# Reading an Interface: A Minibinder on a Rap1a Immunity Protein Domain

The surface covered here has three characters. Its middle is greasy, built from leucine, valine and isoleucine side chains on helices and a neighbouring loop. Beside that, the loop exposes backbone that can accept or offer hydrogen bonds. Around the edge sit charged residues, an aspartate on one side and lysines near the chain's end on the other. A good partner has to satisfy all three.

The target is a Rap1a immunity protein domain-containing protein from Enterobacterales, and the binder is a 92-residue helical minibinder. Every verdict on binding below rests on a score computed for a modelled interface; neither the structures nor the outcomes were measured.

Target sequence: MGFTMKKTLALFSALIPLYSVAGFYNGNDLDYWASSLSKSNKGLPLTASNESDASAFQGYVAGVYDTGEGVLFCPPERSALKQMTDIVTDYLIKHPEKRNAQGADLVSIALSEKFPCKK

Starting binder sequence: SEEERRKEIERRLVPLLERLKKENPGLAGITPKEVFARFRKKIEKSGKKASEKEYIRYFADELYDLAKDRLEAEGISEMTFRIYIFRLYLAQ

Backbone model:
């Protein structure tokens, strides 16, 4: 197809609606949960809500990890969940402008930056 | 056999590619034969048995490389594309 770049862009604009896909949680939800886990790791006082939020973050990251490992990111064998949650927490802190994106996408991107799959 | 397994996975990837081409005319010139030849070469080079997840990753990566100039011009990273392909595959 010998379309001009402008025509290709018009047709291509529907190509990848990645951030329009619905999910239950975004990066703001994850960041809030991650702050509770960070408090727990530092021995700071937690409410019952904070403990629940910390567990939610761990479970969420673990779920994305188990689904995407080997496709979206390639960590070493025997990688610890704590290492994964630390990486995701750091990513959320460093990229507040991306927090409106779907949470699972942000987890996958964060892990892929540290553990890219061999091409 | 490993060849039979690979062909079965390839058969499941054909409808995915056709859906992508239907939704994205900029991919219309890309054939399953072209994509599969590229990732078969990668699997042969690795010298090991590939998992289904590895086949999906190779498919996404080779398809991205074939459309790289267009996808990069649209601001679509290799990682963003891989996420999209994987989600479409799981939805099958």
């Amino acid at each position: 197809m010998g379309f001009t770049m402008k025509k290709t862009l018009a047709l291509f604009s529907a190509l990848i609606p990645l951030y329009s896909v619905a999910g239950f949680y975004n990066g703001n939800d994850l960041d809030y949960w991650a702050s509770s886990l960070s408090k727990s790791n530092k021995g700071l006082p937690l409410t019952a809500s904070n403990e629940s939020d910390a567990s939610a973050f761990q479970g969420y990251v673990a779920g994305v990890y188990d689904t995407g490992e080997g496709v979206l990111f390639c960590p070493p064998e025997r990688s610890a969940l704590k290492q994964m949650t630390d990486i995701v927490t750091d990513y959320l802190i460093k990229h507040p402008e991306k927090r409106n994106a779907q949470g699972a996408d942000l987890v996958s991107i964060a892990l892929s930056e540290k553990f890219p799959c061999k091409k | 056999s490993e060849e039979e397994r690979r062909k079965e996975i390839e058969r499941r990837l054909v409808p995915l590619l056709e859906r992508l081409k239907k939704e994205n005319p900029g991919l219309a010139g890309i054939t399953p034969k072209e994509v599969f030849a590229r990732f078969r070469k990668k699997i042969e080079k690795s010298g090991k048995k590939a998992s289904e997840k590895e086949y999906i990753r190779y498919f996404a990566d080779e398809l991205y490389d074939l459309a790289k100039d267009r996808l990069e011009a649209e601001g679509i990273s290799e990682m963003t594309f891989r996420i999209y392909i994987f989600r479409l595959y799981l939805a099958q």

In the starting model, helices 3 and 4 of the binder did most of the work. On helix 3, K53 and R57 hydrogen-bonded to the backbone of the target's loop around D66 to G70, and R57 also reached K118. On helix 4, M79, I83 and F86 packed around the target's L72, while E78 and R87 paired with the target's K119 and D105. Each candidate below was compared with the parent, the best design so far. Try to guess each outcome from the old contacts before reading on.

## 1. E78R

The first mutation replaced a negative side chain on helix 4 with a positive one. In the parent, the binder's E78 packed on the target's K119 and formed a salt bridge with it.

Taken alone, the E78R variant was predicted to bind the target less tightly than the parent, so the starting design remained the parent. R78 still packed on K119, but now as a like charge close by, and the binder's R82 lost its packing on the target's L72. Replacing attraction with repulsion is the likely reason.

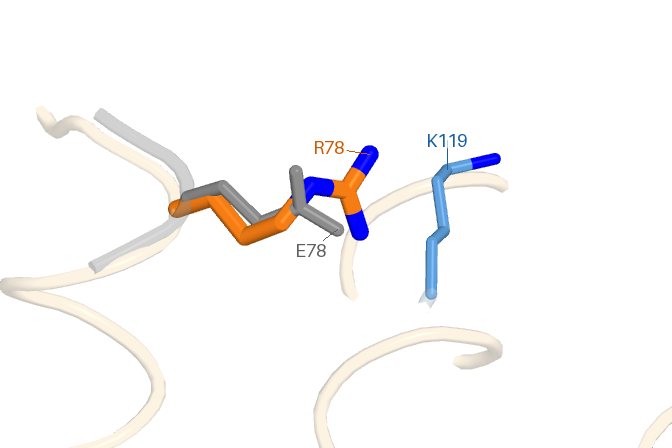
Close-up of E78R with the target's K119; the old side chain is gray, the new one orange and the target's residue blue. Throughout, dashed lines are the polar contacts of just the one model drawn; the description keeps to bonds found in a majority of the models.

## 2. I83F

Position 83 sits in the middle of helix 4, where the binder's I83 packed on the target's L72 and I109. The mutation brought in a larger, aromatic side chain.

I83F vs. the parent, predicted binding: advantage to the parent, which was kept. F83 still packed on L72 but touched D105 in place of I109. Around it, the binder's M79 and R82 lost their packing on L72, and K53 lost its hydrogen bond to the backbone of E69. The bulkier ring probably disturbed a closely packed area.

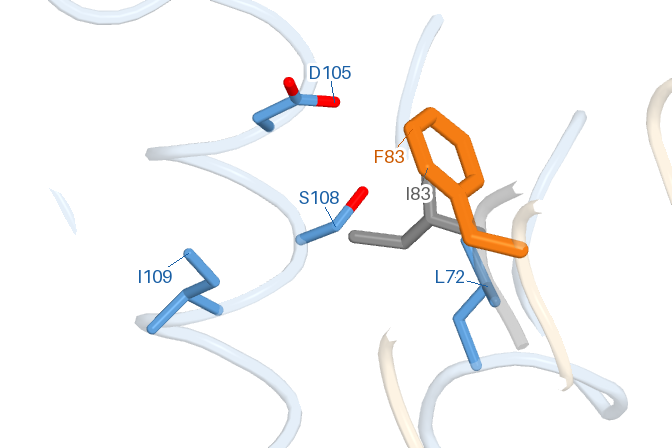
Close-up of I83F with the target's L72, D105, S108 and I109.

## 3. M79I

One helical turn before position 83, the binder's M79 lay across the target's L72, S108 and S112. The mutation exchanged a long, flexible side chain for a shorter, branched one, both of them nonpolar.

Swapping in M79I was predicted to leave the binder a stronger binder of the target, so M79I was carried forward into a new parent. I79 kept its packing on L72 and S112 and met I109 instead of S108. Trading a polar neighbour for a greasy one may be part of the gain.

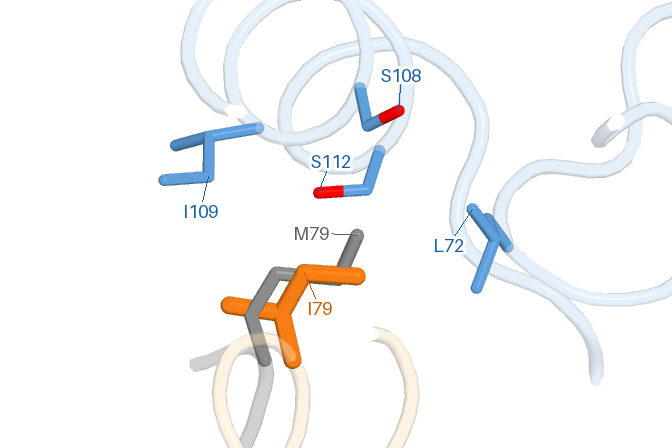
Close-up of M79I with the target's L72, S108, I109 and S112.

## 4. R82I

In the new parent, the binder's R82, on helix 4, packed on the target's V71 and L72 through its long side chain. The mutation removed the charge and much of the length, leaving a purely greasy group.

The R82I change was predicted to hurt binding, and the M79I design stayed the parent. I82 made only slight contact with L72, and the whole pose shifted. On helix 3, K53 lost its hydrogen bond to the backbone of E69, while R57 exchanged its bond to the backbone of G70 for one to V71 and no longer packed on C117. The shorter side chain probably could not cover the same ground.

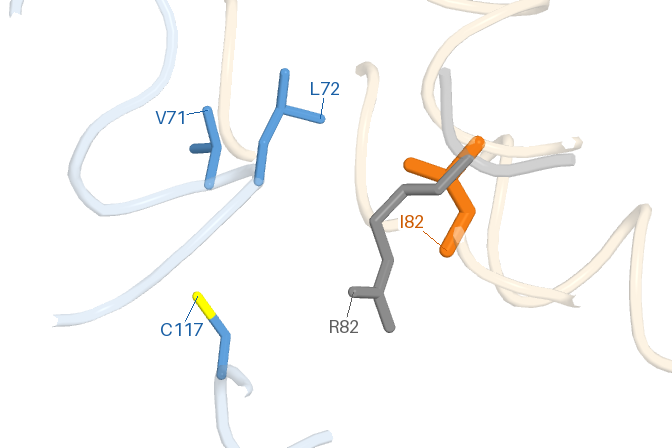
Close-up of R82I with the target's V71, L72 and C117.

## 5. R57A

The binder's R57, on helix 3, hydrogen-bonded to the backbone of the target's G70 and K118 and packed on V71 and C117. The mutation cut this long, charged side chain back to a single methyl group.

Against the parent, R57A was predicted to leave the binder a poorer binder, so it was not kept. A57 still packed on V71, but its hydrogen bonds were gone. The pose shifted: K53 gained packing on T67 and R82 a hydrogen bond to the backbone of V71, while I79 lost I109. Alanine has no polar group in its side chain to replace those bonds, which probably outweighed the gains nearby.

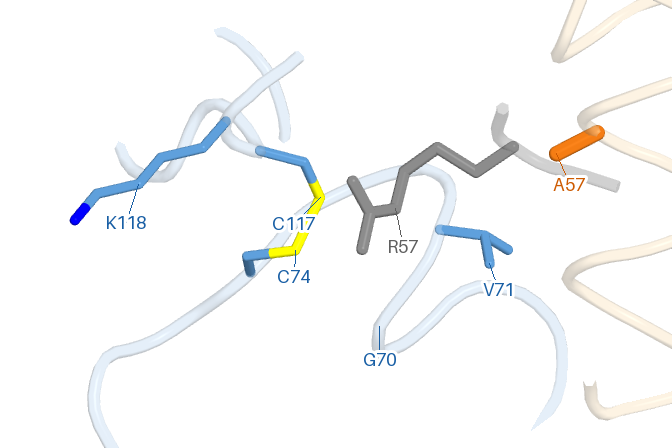
Close-up of R57A with the target's G70, V71, C74, C117 and K118.

## 6. Y84I

The binder's Y84, on helix 4, packed on the target's L18. The mutation replaced an aromatic ring carrying a hydroxyl with a smaller aliphatic side chain.

Taken alone, the Y84I variant was predicted to bind the target about as tightly as the parent, which was retained. I84 packed on the target's Y19 instead of L18, and the neighbouring I83 lost its contact with S108. One greasy contact seems to have stood in for another.

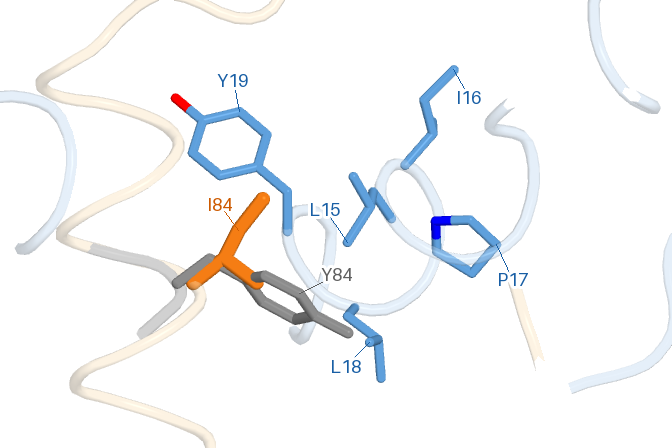
Close-up of Y84I with the target's L15, I16, P17, L18 and Y19.

## 7. Y84F

Here the same tyrosine, again packed on the target's L18, lost only its hydroxyl and kept its ring.

Y84F vs. the parent, predicted binding: roughly a tie, and the parent stayed in place. F84 held on to L18 and also packed on P17. The tyrosine hydroxyl had no modelled hydrogen bond to the target, so its loss probably cost little.

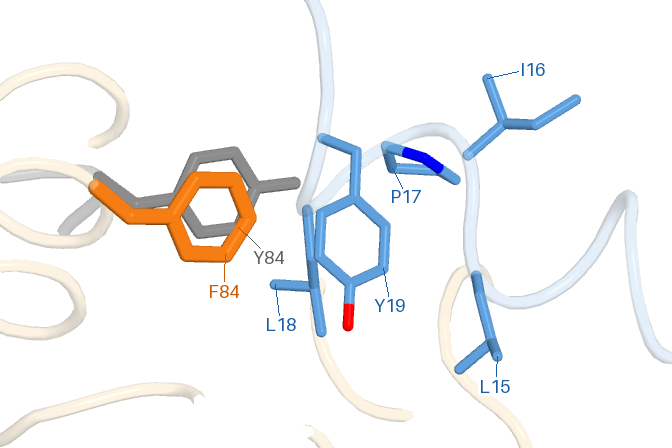
Close-up of Y84F with the target's L15, I16, P17, L18 and Y19.

## 8. I83L

In the M79I parent, the binder's I83 packed on the target's L72, D105 and S108. Leucine has the same atoms as isoleucine, with the branch one carbon further out.

Swapping in I83L was predicted to leave the binder a weaker binder of the target, and the mutation was dropped. L83 kept L72 but touched I109 rather than D105 and S108, and the binder's I79 lost its own contact with I109. Since size and greasiness were unchanged, the shape of the side chain is the likely culprit.

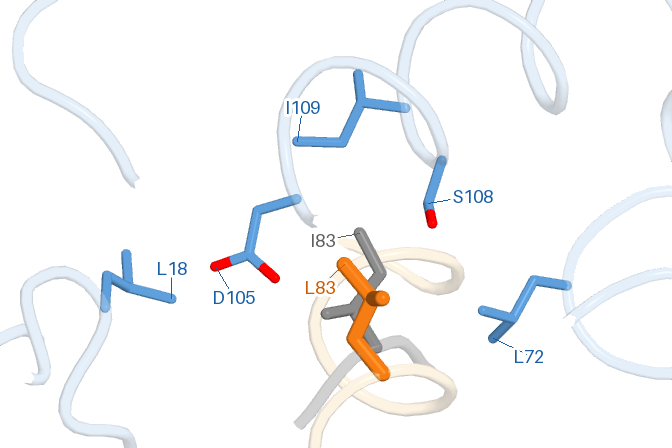
Close-up of I83L with the target's L18, L72, D105, S108 and I109.

## 9. Y84R

This third mutation at position 84 put a long, positively charged side chain where the tyrosine had packed on the target's L18.

The Y84R change was predicted to be about neutral for binding, so the parent was unchanged. R84 had no steady contact with the target. The pose shifted, and the binder's D61, on helix 3, came to pack on K119. The contact with L18 appears to have been worth little, though the shift makes that hard to isolate.

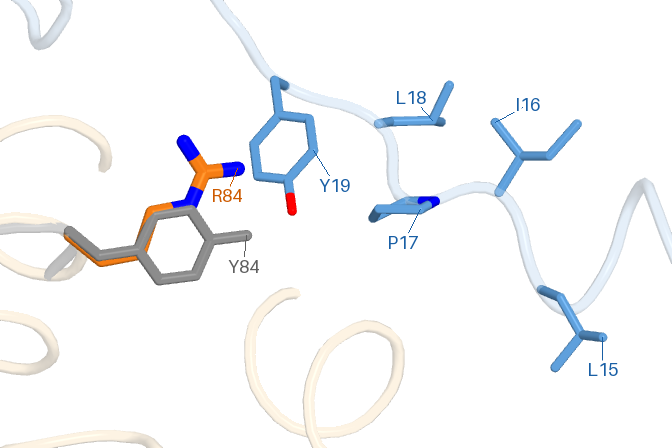
Close-up of Y84R with the target's L15, I16, P17, L18 and Y19.

## 10. I83V

Position 83 returned with a gentler cut: valine keeps isoleucine's branch near the backbone but is one carbon shorter. The binder's I83 was still packing on the target's L72, D105 and S108.

Against the parent, I83V was predicted to leave the binder a far poorer binder, and it was set aside. V83 touched the same three residues. Elsewhere, D61 gained packing on K119, I79 lost L72, and R87 lost its hydrogen bond to Q102. Lost greasy bulk may have contributed, but the contacts do not fully explain so large a drop.

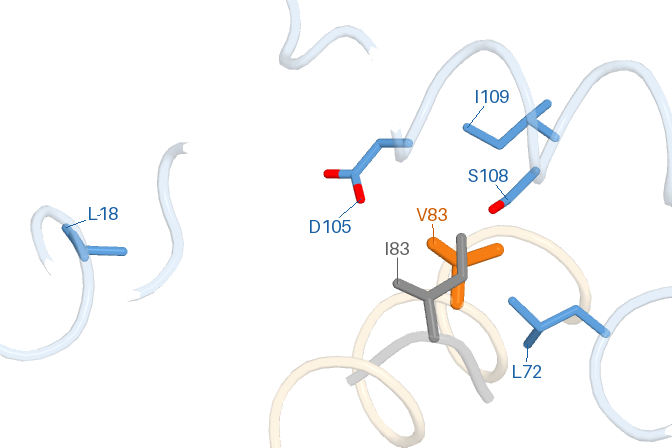
Close-up of I83V with the target's L18, L72, D105, S108 and I109.

## 11. E78W

In the current parent, the binder's E78 formed a salt bridge with the target's K119. The mutation swapped this acidic side chain for a large, uncharged aromatic one.

Taken alone, the E78W variant was predicted to bind the target far less tightly than the parent, which was kept. W78 only grazed the target's P116, and the salt bridge was gone. Bulk without a negative charge was probably a poor exchange beside a lysine.

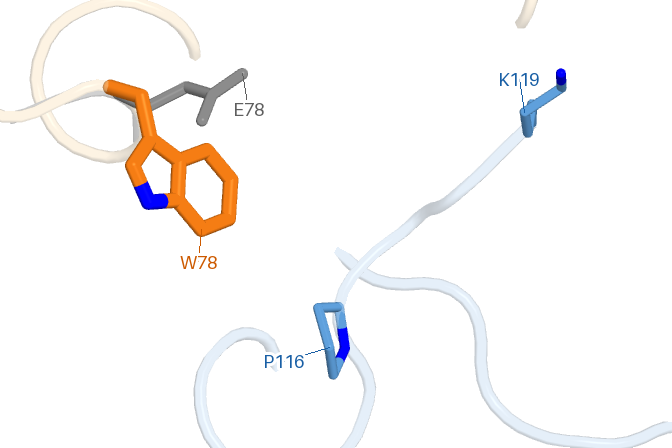
Close-up of E78W with the target's P116 and K119.

## 12. E78A

The same salt bridge to the target's K119 was tested by trimming the binder's E78 to alanine, which removes the charge without adding bulk.

E78A vs. the parent, predicted binding: advantage to the parent, which carried on unchanged. A78 had no steady contact with the target, and the binder's I79 lost I109. The missing opposite charge is the simplest explanation, though the change at I79 may also have mattered.

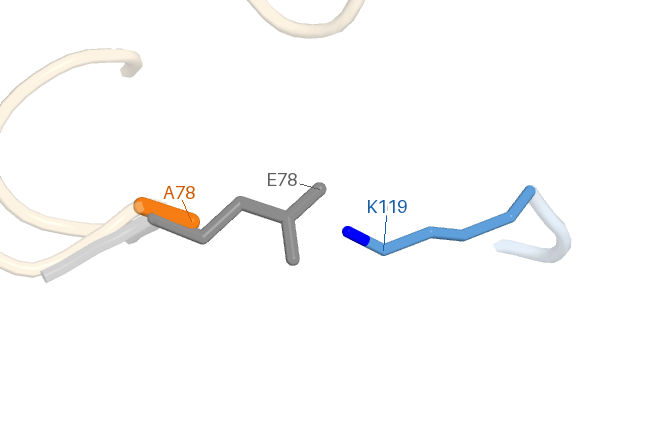
Close-up of E78A with the target's K119.

## 13. L88M

The binder's L88 lies further along helix 4 and had no steady contact with the target. The mutation replaced it with another greasy side chain, longer and more flexible.

Swapping in L88M was predicted to leave the binder about as good a binder of the target, and the parent was retained. M88 made no steady contact either. A mild change away from the target would be expected to matter little.

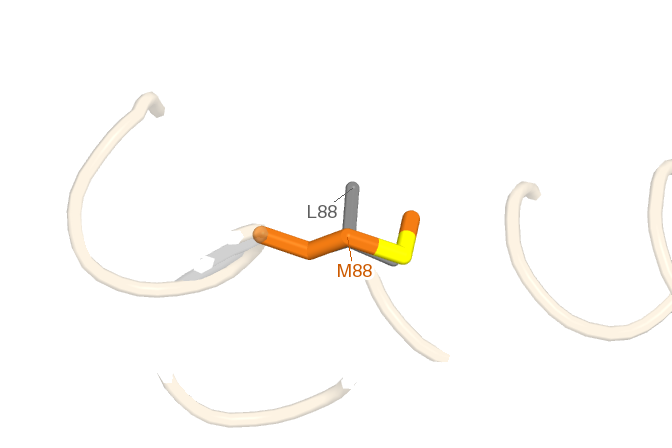
Close-up of L88M, with the old binder laid onto the new pose; no target residue is close enough to be drawn.

## 14. R87Q

The binder's R87, on helix 4, hydrogen-bonded to the target's Q102 and formed a salt bridge with D105. Glutamine is also polar, but shorter and without charge.

The R87Q change was predicted to hurt binding, so R87 was kept. Q87 made a hydrogen bond to D105, but the salt bridge and the bond to Q102 were lost. A neutral side chain probably could not make up for the lost charge pairing.

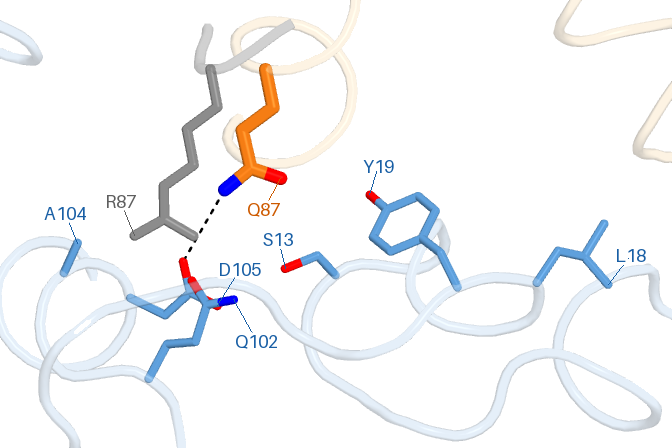
Close-up of R87Q with the target's S13, L18, Y19, Q102, A104 and D105.

## 15. R87N

The same arginine, with its links to the target's Q102 and D105, was next replaced by asparagine, which is neutral and shorter still.

Against the parent, R87N was predicted to leave the binder a poorer binder, and the parent held. N87 had only marginal contact with D105. Both charge and reach were lost, and either could account for the result.

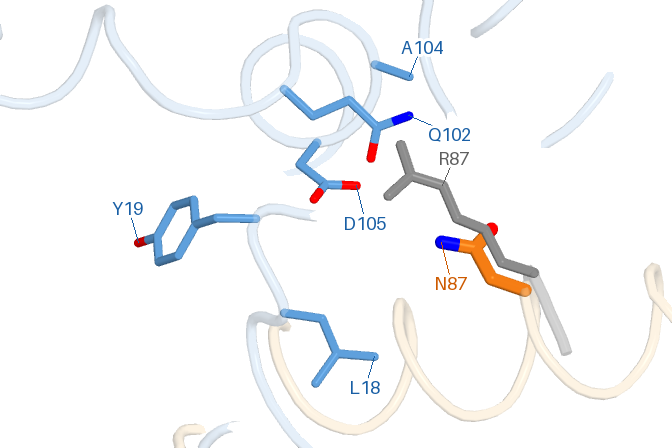
Close-up of R87N with the target's L18, Y19, Q102, A104 and D105.

## 16. F81L

The binder's F81, on helix 4, had no steady contact with the target. The mutation exchanged its aromatic ring for a smaller aliphatic group.

Taken alone, the F81L variant was predicted to bind the target about as tightly as the parent, which remained in place. L81 made no steady contact either, in keeping with a position that contributes little directly.

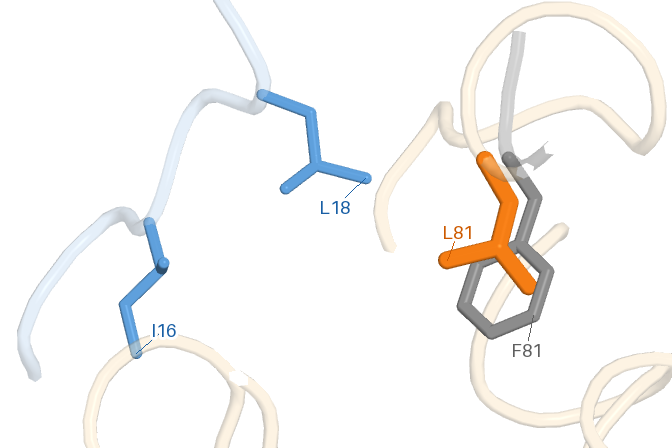
Close-up of F81L with the target's I16 and L18.

## 17. R57N

The binder's R57 came up again, with its hydrogen bonds to the backbone of the target's G70 and K118 and its packing on V71 and C117. Asparagine is polar, but much shorter and uncharged.

R57N vs. the parent, predicted binding: large advantage to the parent, which was kept. The model could not place this candidate on the target with any confidence, so there are no new contacts to interpret. Asparagine's short reach is a plausible cause.

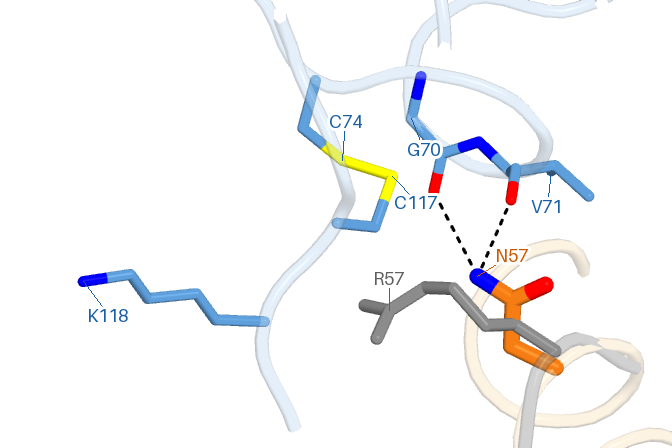
Close-up of R57N with the target's G70, V71, C74, C117 and K118.

## 18. F86W

The binder's F86, on helix 4, packed on the target's T67, V71 and L72. The mutation kept an aromatic side chain but made it larger and added a polar group.

Swapping in F86W was predicted to leave the binder a stronger binder of the target, so F86W was carried forward alongside M79I. W86 kept its packing on V71 and L72 and hydrogen-bonded to the backbone of T67. R57 also gained packing on C74. There were costs: D65 lost its salt bridge with K119, I79 lost L72, and R82 came close to the like-charged K119. The new hydrogen bond, which phenylalanine's side chain could not make, is the likeliest source of the gain.

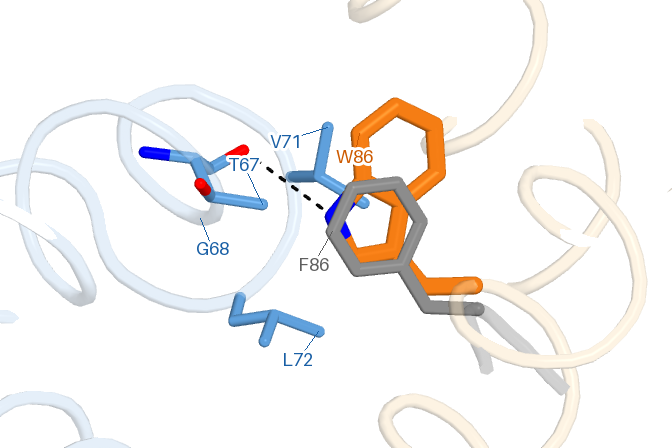
Close-up of F86W with the target's T67, G68, V71 and L72.

## The final design

The overall best was the double mutant M79I and F86W, predicted to be a far better binder than the starting design.

Final binder sequence: SEEERRKEIERRLVPLLERLKKENPGLAGITPKEVFARFRKKIEKSGKKASEKEYIRYFADELYDLAKDRLEAEGISEITFRIYIWRLYLAQ

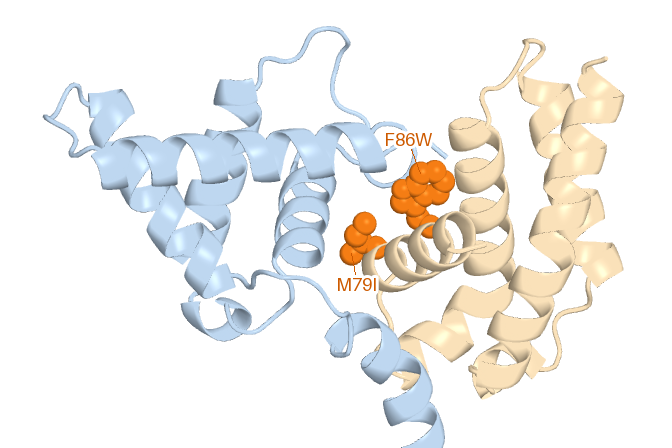
The whole final complex, with the target pale blue, the binder pale orange, and the side chains that differ from the start shown as orange spheres.

## What this target wants from a binder

The predictions favor a greasy centre on helix 4. Position 83 wants isoleucine: phenylalanine, leucine and valine all fared worse, so neither similar size nor similar shape was enough. At position 79, isoleucine was preferred to methionine, the only comparison made there. At position 86, tryptophan was preferred to phenylalanine, combining aromatic packing on the target's V71 and L72 with a hydrogen bond to the loop's backbone.

Around that centre, they favor long or charged side chains matched to their neighbours. Position 78 wants a negative charge facing the target's K119; arginine, alanine and tryptophan all lost ground. Position 87 wants arginine, facing D105 and Q102. Position 57 also wants arginine, whose reach to the loop's backbone neither alanine nor asparagine replaced. Arginine was better than isoleucine at position 82, although the shifted pose leaves the reason less certain. K53 held the same loop throughout but was never mutated, so its importance is only suggested.

Position 84 tolerated greasy, aromatic and charged side chains alike, and the single mild mutations at 81 and 88 changed little. Such positions offer freedom to adjust other properties. What the predictions advise against is placing positive charge at position 78 beside K119, shortening the arginines at 57 and 87, or reshaping the side chain at 83.